# Reading a minibinder interface on photosystem I assembly protein Ycf3

The target, Ycf3 from Chlorodendraceae (possibly one domain of it): MSKNNNFVDQAFTVIADVLLKVLPISNREKSAFTYYREGMDAQEEGEYSEALYNYYEALRLEVDPYDRSFIYYNLAIVYTRIGDYDRALKYYFQTLEIQPSIPQALNNVAVIFHRRGEQAIETGDLRKANIFFDKAGDYWREAVRVLPNKYIAAENWLKMTGRNEKI

The starting design, an 86-residue minibinder: MSDDDDDDRSRRSFAADAGADAIFSALLSSGFTPSEARRLVSHLILIRRRRSPSSPKPRYEYLEFARAFFRALANGDDDDAAAAFA

Predicted complex (target, then binder):
């Protein structure tokens, strides 16, 4: 039987509800879990103000650095979606400090630097553009190294610009 | 070769985890096949075993994996979602 988005949402709800019941966690941890899940739901619906509120509430309650890194990661994605690239990079860097090899975080950082490079071209600042493209290349090379054949557009861009080899 | 014994031991180990049993039963009740339910629960057990014994139990990693897993099932992509943790 084929699956659809309604089935996916139902399945996710089932798993989230069961996890909340069976995990041997404190009431604080249950509250953080619930905020995180509601942040995920709001993010999926494009309700970014609600997503931020829920993720910040989860972050206020969460103490374990590894678990905080998941919250940082989703905050970065939400800020990317709303166009606040400075805050997005802040939270991606906090994510990567704790989990250095998340391919999607590395790719998303590269995309932001690539966008800055393109903006610098539009203003005629080719030296600044090249600095940003070099940064994008650094992060894309790492993303491709960690997960080959996933980021095809990045691999092509690295080849086309002569950035596919480091050093 | 003890390949059959390893499969039996894996099945019994899988079924002995009380949290895993609850998740498996809930998935079956929601209309998932036993194969789909087994694949999801096996990965959740693997995620749990990767954490240091002194670390809190995974919570957000479970949610993130579950959402990715169901998206892959909806798209008909069994291999990429089940194999990738990135």

The site includes a greasy target helix carrying Phe7, Phe12, Ile15 and Leu19, a neighbouring helix with Phe33, Tyr36 and Met40, and a patch where acidic Glu62 and Asp67 lie near Phe70 and Ile71. The binder meets it mainly with helix 4, along with helices 2 and 3 and its loops.

No experiment stands behind these structures or outcomes; all are computed. Each step modifies the running best and is compared with it.

## Along helix 4

Step 1 puts histidine in place of the binder's Tyr60, and the prediction is a far worse binder. The tyrosine lies among the target's Tyr36, Glu62, Asp67, Phe70 and Ile71, and hydrogen-bonds to Glu62. With histidine, no reliable bound arrangement emerges. Its smaller, more polar ring probably fills this partly hydrophobic pocket poorly.

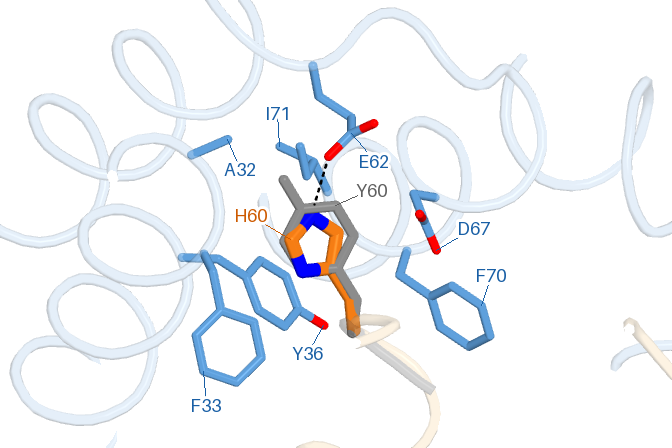
Histidine in place of binder Tyr60 near target Tyr36, Glu62 and Phe70, with the old side chain gray, the new one orange and target residues blue. In every panel, a dashed line is a polar contact in that particular model; the description keeps to bonds found in a majority of the models.

In step 2, arginine in place of the binder's Leu63 is expected to bind far worse than the running best. Leucine nestles among the target's Phe12, Ala16, Phe33, Tyr36, Arg37 and Met40, while the arginine variant cannot be placed with any certainty. Forcing a long, charged side chain into mostly nonpolar surroundings is the likely problem.

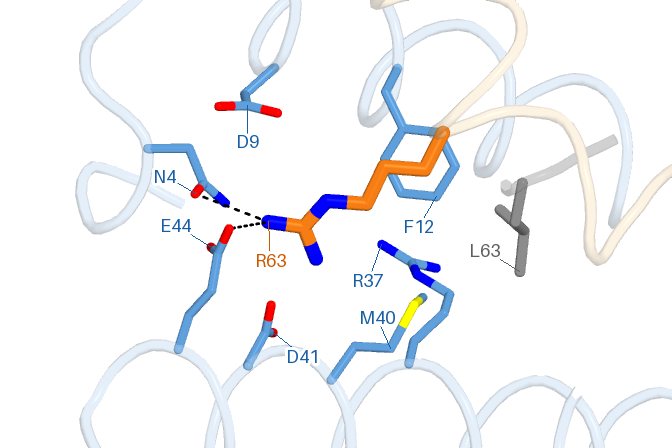
Arginine in place of binder Leu63, with target Phe12, Arg37, Met40 and Asp41.

Step 3 modifies the binder with glycine in place of Ala74, and predicted affinity falls sharply. The alanine only grazes the target's Lys3 and Val8, so its contacts hardly explain why the modelled complex becomes unreliable. Glycine makes helices more flexible and may loosen helix 4. The starting design remains the running best.

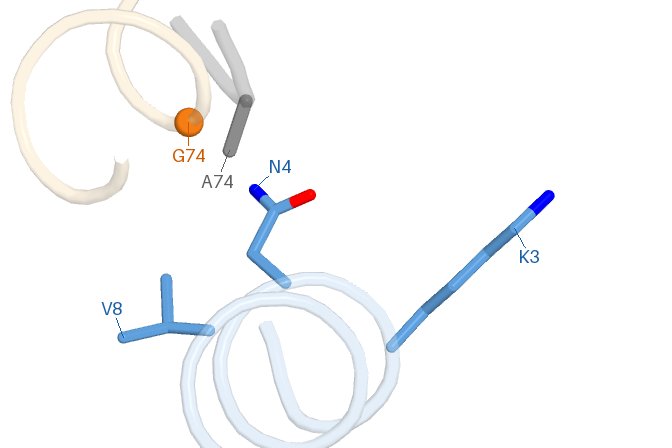
Glycine in place of binder Ala74, with target Lys3, Asn4 and Val8.

## Helix 2, the loop and helix 4

Think of step 4, valine in place of the binder's Ile23, as a predicted upgrade to binding. On helix 2, isoleucine rests against the target's Ile15, Val18 and Leu19; valine, one carbon smaller, merely brushes them. Lighter contact does not itself explain a gain, though it might let neighbouring side chains settle better. Val23 is carried forward.

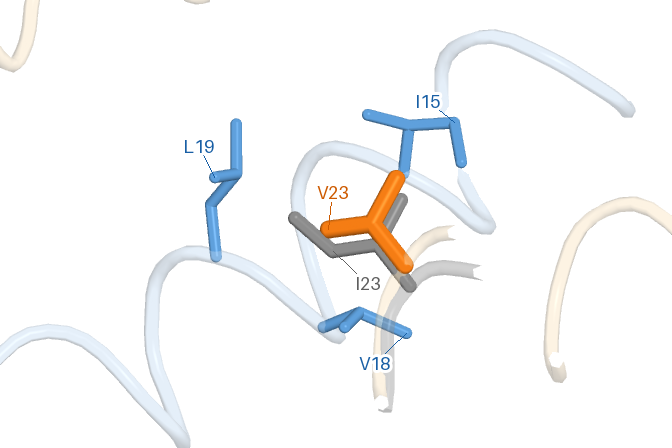
Valine in place of binder Ile23, with target Ile15, Val18 and Leu19.

With proline in place of the binder's Lys57 in step 5, the model suggests better binding. In the loop before helix 4, lysine touches the target's Pro24, whereas proline reaches Ile25 too. Elsewhere, binder Arg59 gains a salt bridge to target Glu29, binder Phe85 meets target Ile102, and binder Arg51 loses its bridge to target Asp67. Proline plausibly stiffens the loop while presenting a nonpolar ring to nonpolar partners. Pro57 joins the running best.

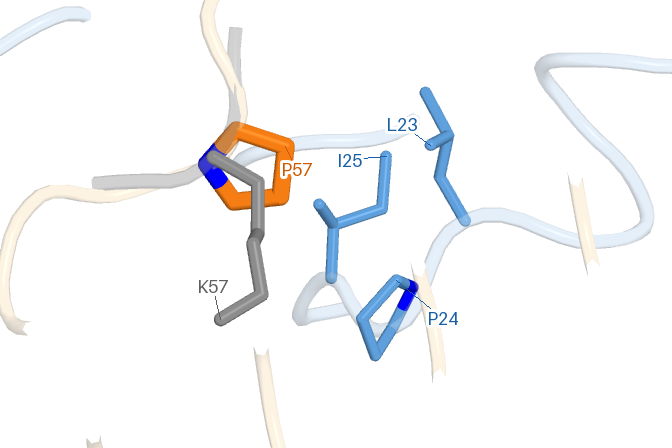
Proline in place of binder Lys57, with target Leu23, Pro24 and Ile25.

Step 6, glutamine in place of the binder's Arg67, is computed to be roughly neutral. Both side chains lie against the target's Phe12 and Met40, but glutamine gives up a hydrogen bond to the Met40 backbone and a salt bridge with Glu44. Those polar links apparently add little, perhaps because water competes for them. Arginine stays.

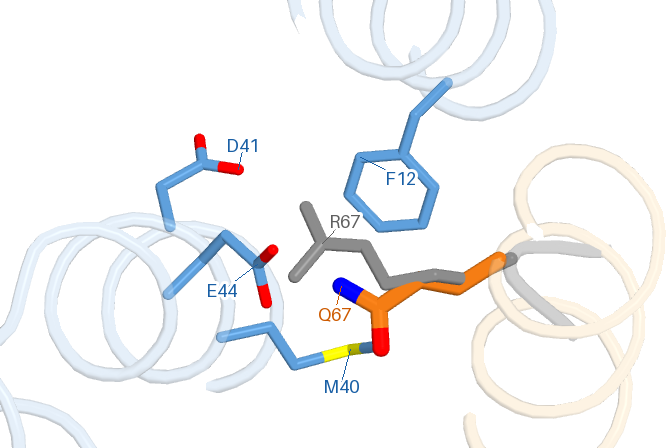
Glutamine in place of binder Arg67, with target Phe12, Met40, Asp41 and Glu44.

Relative to the running best, step 7, tyrosine in place of the binder's Pro56, is predicted to bind worse. Proline sits against the target's Asp64, while tyrosine lies against Glu29 instead. Binder Arg59 loses its salt bridge to that glutamate, and binder Arg51 regains its bridge to target Asp67. The loop may depend on proline's constrained backbone to hold its shape, and Pro56 is retained.

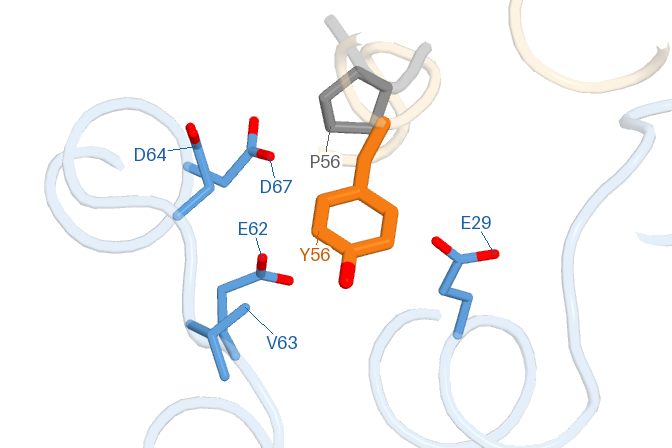
Tyrosine in place of binder Pro56, with target Glu29, Asp64 and Asp67.

Step 8 puts glutamate in place of the binder's Leu63, and modelled affinity drops steeply. Glutamate still touches the target's Phe12, Phe33 and Met40 but loses Ala16, Tyr36 and Arg37. Contacts shift elsewhere too, with binder Arg59 trading its salt bridge to target Glu29 for a backbone hydrogen bond. Since arginine also fares badly here, the pocket seems to resist burying a charge of either sign. Leucine stays.

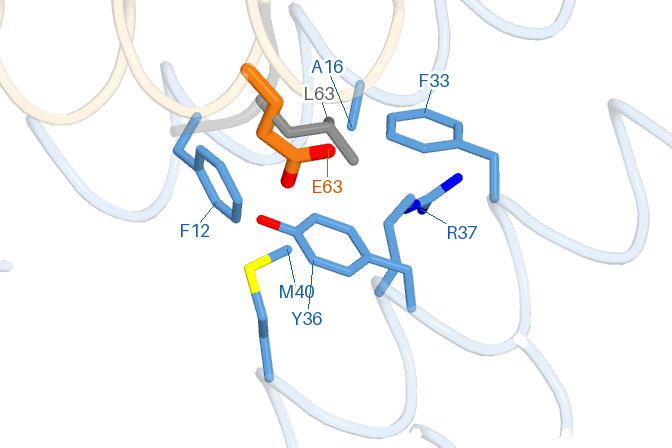
Glutamate in place of binder Leu63, with target Phe12, Phe33, Tyr36 and Met40.

Step 9 combines lysine in place of the binder's Arg59 with glutamine in place of its Glu64; read the pair as a predicted upgrade. Lysine keeps the salt bridges to the target's Glu62 and Asp67 and still touches Glu29 and Phe33, but loses the Glu29 bridge and the Ile25 contact. Glutamine, like glutamate, hydrogen-bonds to target Tyr36 and Asn74 and lies against Tyr36 and Met40. Binder Ala26 and Pro58 newly meet target Val18 and Tyr66, respectively.

Removing a negative charge may help on a target with so many acidic residues, but neither substitution is tested alone, so neither can take the credit. Both are carried forward.

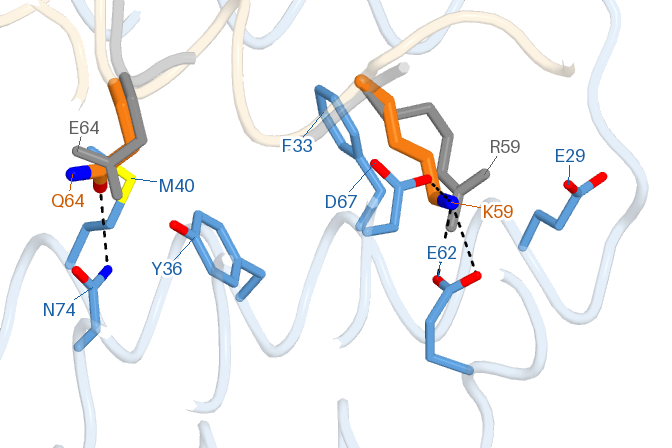
Lysine in place of binder Arg59 and glutamine in place of binder Glu64, with target Glu29, Tyr36, Glu62, Asp67 and Asn74.

## The aromatic pocket and the target's first helix

With phenylalanine in place of the binder's Tyr60 in step 10, expected binding is about the same. The ring keeps tyrosine's neighbours, the target's Ala32, Tyr36, Glu62, Asp67, Phe70 and Ile71, losing only the hydrogen bond to Glu62. Set beside histidine, this suggests that the hydrophobic six-membered ring matters more than the hydroxyl. The running best keeps tyrosine.

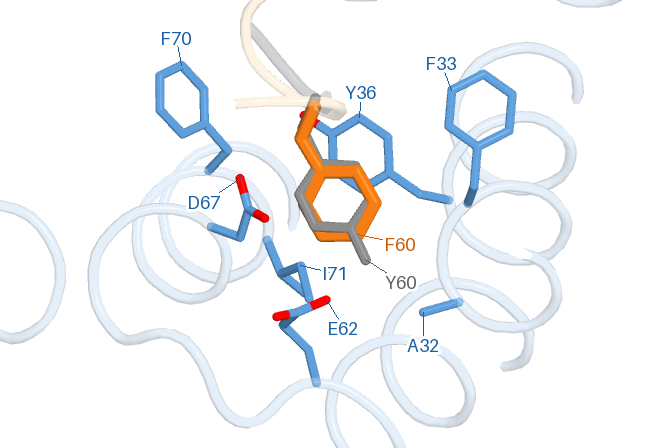
Phenylalanine in place of binder Tyr60, with target Tyr36, Glu62, Phe70 and Ile71.

Step 11, valine in place of the binder's Leu27, comes out as a neutral change in the prediction. Either side chain reaches the target's Ile15 from helix 2. Binder Ser30 gains contact with target Ala11, while binder Leu40, Arg71 and Leu73 lose theirs with the same target helix. A smaller nonpolar group seems sufficient here, but it is not adopted.

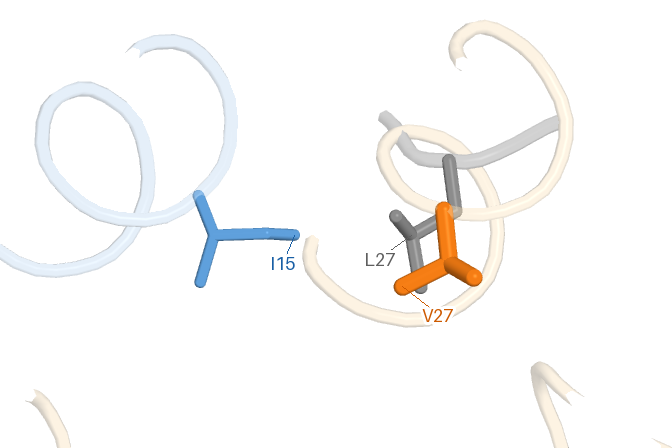
Valine in place of binder Leu27, with target Ile15.

Step 12 pairs proline in place of the binder's Ser52 with phenylalanine in place of its Tyr60, and is predicted to bind much like the running best. Neither residue at loop position 52 makes lasting contact with the target, and phenylalanine again keeps the ring contacts without the hydrogen bond. As phenylalanine alone is neutral, this proline appears to add little. Neither is kept.

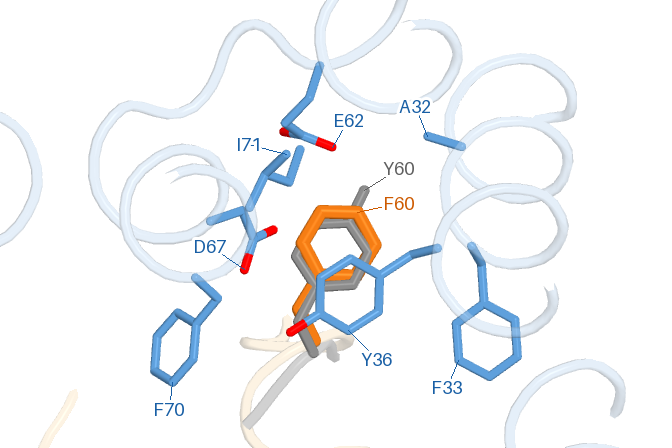
Phenylalanine in place of binder Tyr60, with target Ala32, Tyr36, Glu62 and Phe70.

Step 13 introduces tyrosine in place of the binder's Ala22, and computed affinity holds about steady. Alanine skims the target's Val18 and Val22. Tyrosine makes firmer contact with Val22, but binder Ala26 loses target Val18. There seems to be room for a ring here without any net benefit, so alanine remains.

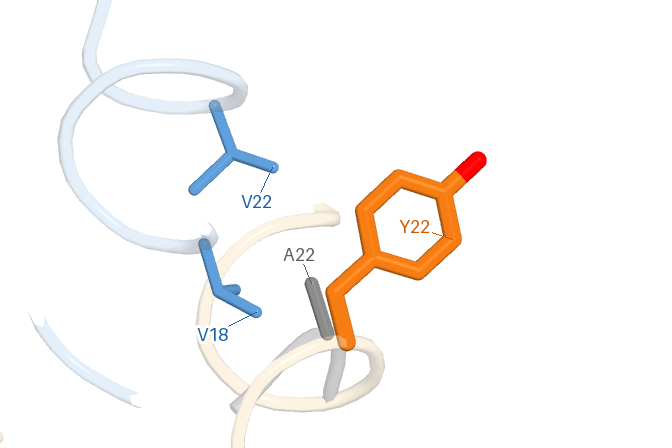
Tyrosine in place of binder Ala22, with target Val18 and Val22.

Think of step 14, tyrosine in place of the binder's Arg67, as neutral for predicted binding. Arginine, now salt-bridged to the target's Asp41, loses that link and its hydrogen bond to the Met40 backbone. Tyrosine keeps Phe12 and Met40, adds Val8 and hydrogen-bonds to Glu44. Around target Ile15, binder Val23 and Ala66 gain contact as Leu27 and Leu40 lose it. Arginine, glutamine and tyrosine all cover target Phe12 and Met40, which may be this position's main job. Arginine stays.

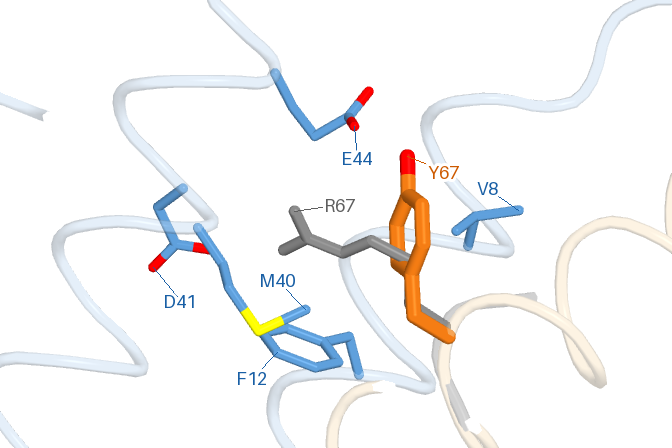
Tyrosine in place of binder Arg67, with target Val8, Phe12, Met40 and Glu44.

With phenylalanine in place of the binder's Leu40 and aspartate in place of its Asn75, step 15 is expected to bind about the same. On helix 3, the ring touches the target's Ile15 just as leucine does, while aspartate gives up asparagine's faint contact with target Met1. Binder Ala26 and Arg71 lose target Val18 and Val8, respectively. The two substitutions could be individually harmless or could offset each other, and neither is carried forward.

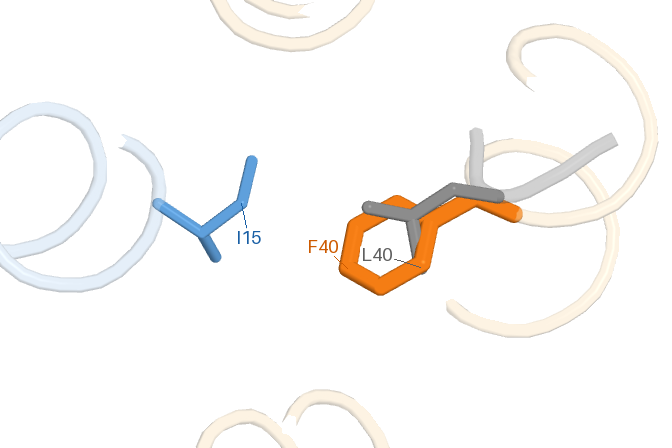
Phenylalanine in place of binder Leu40, with target Ile15.

Step 16 puts arginine in place of the binder's Tyr60, and the prediction is a far worse binder. The target's Glu62 and Asp67 might look like partners for a positive charge, yet no dependable complex emerges. As with histidine, the likely loss is the hydrophobic ring that fits among target Tyr36, Phe70 and Ile71. Tyrosine stays.

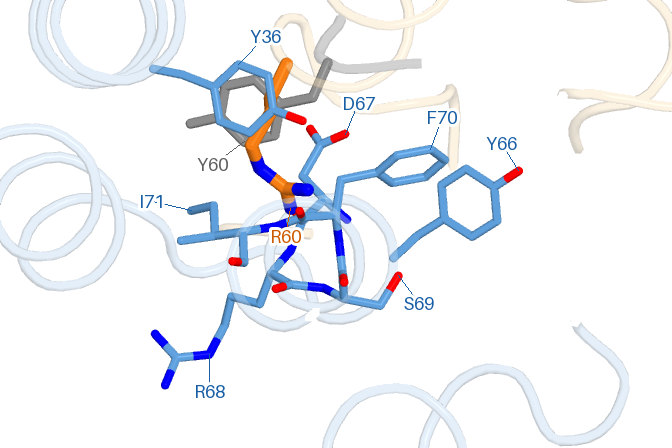
Arginine in place of binder Tyr60, laid onto the earlier design's pose, with target Tyr36, Asp67, Phe70 and Ile71.

Relative to the running best, step 17, leucine in place of the binder's Phe70, is modelled to bind about equally well. Leucine covers the same target residues, Val8, Ala11, Phe12 and Ile15, although binder Ala26, Leu40 and Arg71 lose contacts along that helix. This patch appears to need nonpolar bulk without requiring a ring. Phenylalanine is retained.

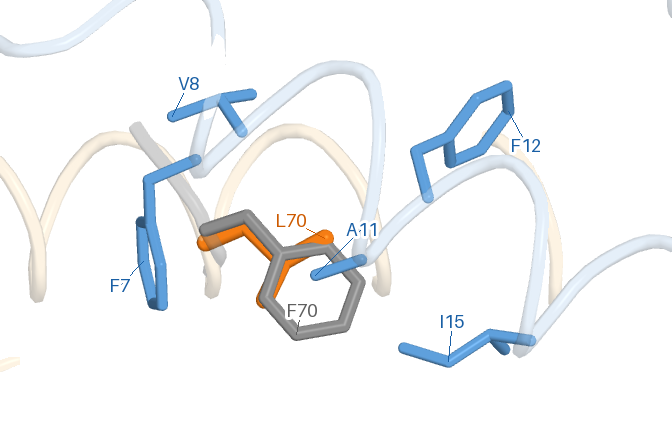
Leucine in place of binder Phe70, with target Val8, Ala11, Phe12 and Ile15.

## The whole interface

The overall best is the step 9 design, carrying Val23, Pro57, Lys59 and Gln64. It is predicted to bind far better than the start, with a confidently modelled interface.

Its sequence: MSDDDDDDRSRRSFAADAGADAVFSALLSSGFTPSEARRLVSHLILIRRRRSPSSPPPKYEYLQFARAFFRALANGDDDDAAAAFA

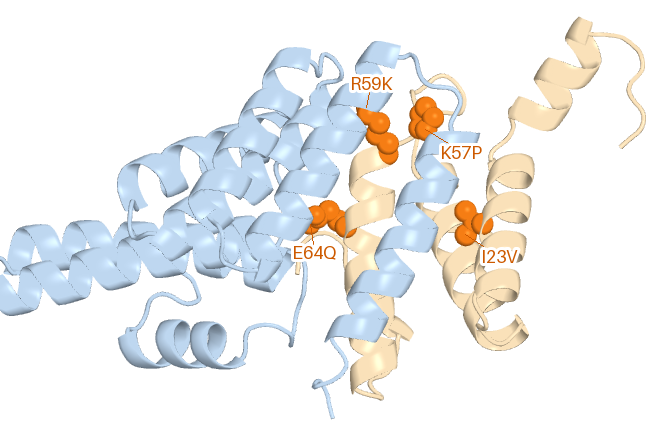
The whole final complex, with the target pale blue, the binder pale orange and side chains that differ from the start as orange spheres.

The predictions favor a binder anchored by two hydrophobic side chains on helix 4. Position 60 wants tyrosine or phenylalanine among the target's Tyr36, Phe70 and Ile71, and position 63 wants leucine among the target's Phe12, Phe33, Tyr36 and Met40. Close by, the favored pairing is binder Lys59, bridging to target Glu62 and Asp67, with binder Gln64, hydrogen-bonding to target Tyr36 and Asn74. The preceding loop does best with prolines at 56 and 57.

Against the target's first helix, the predictions favor nonpolar cover with some freedom of shape: valine over isoleucine at binder position 23, leucine or valine at 27, and phenylalanine or leucine at 70. Binder position 67 accepts varied side chains that reach target Phe12 and Met40, and extra bulk at 22 brings no predicted gain. The choices to avoid, by these predictions, are a charge at binder position 63, histidine or arginine at 60, tyrosine at 56 and glycine at 74.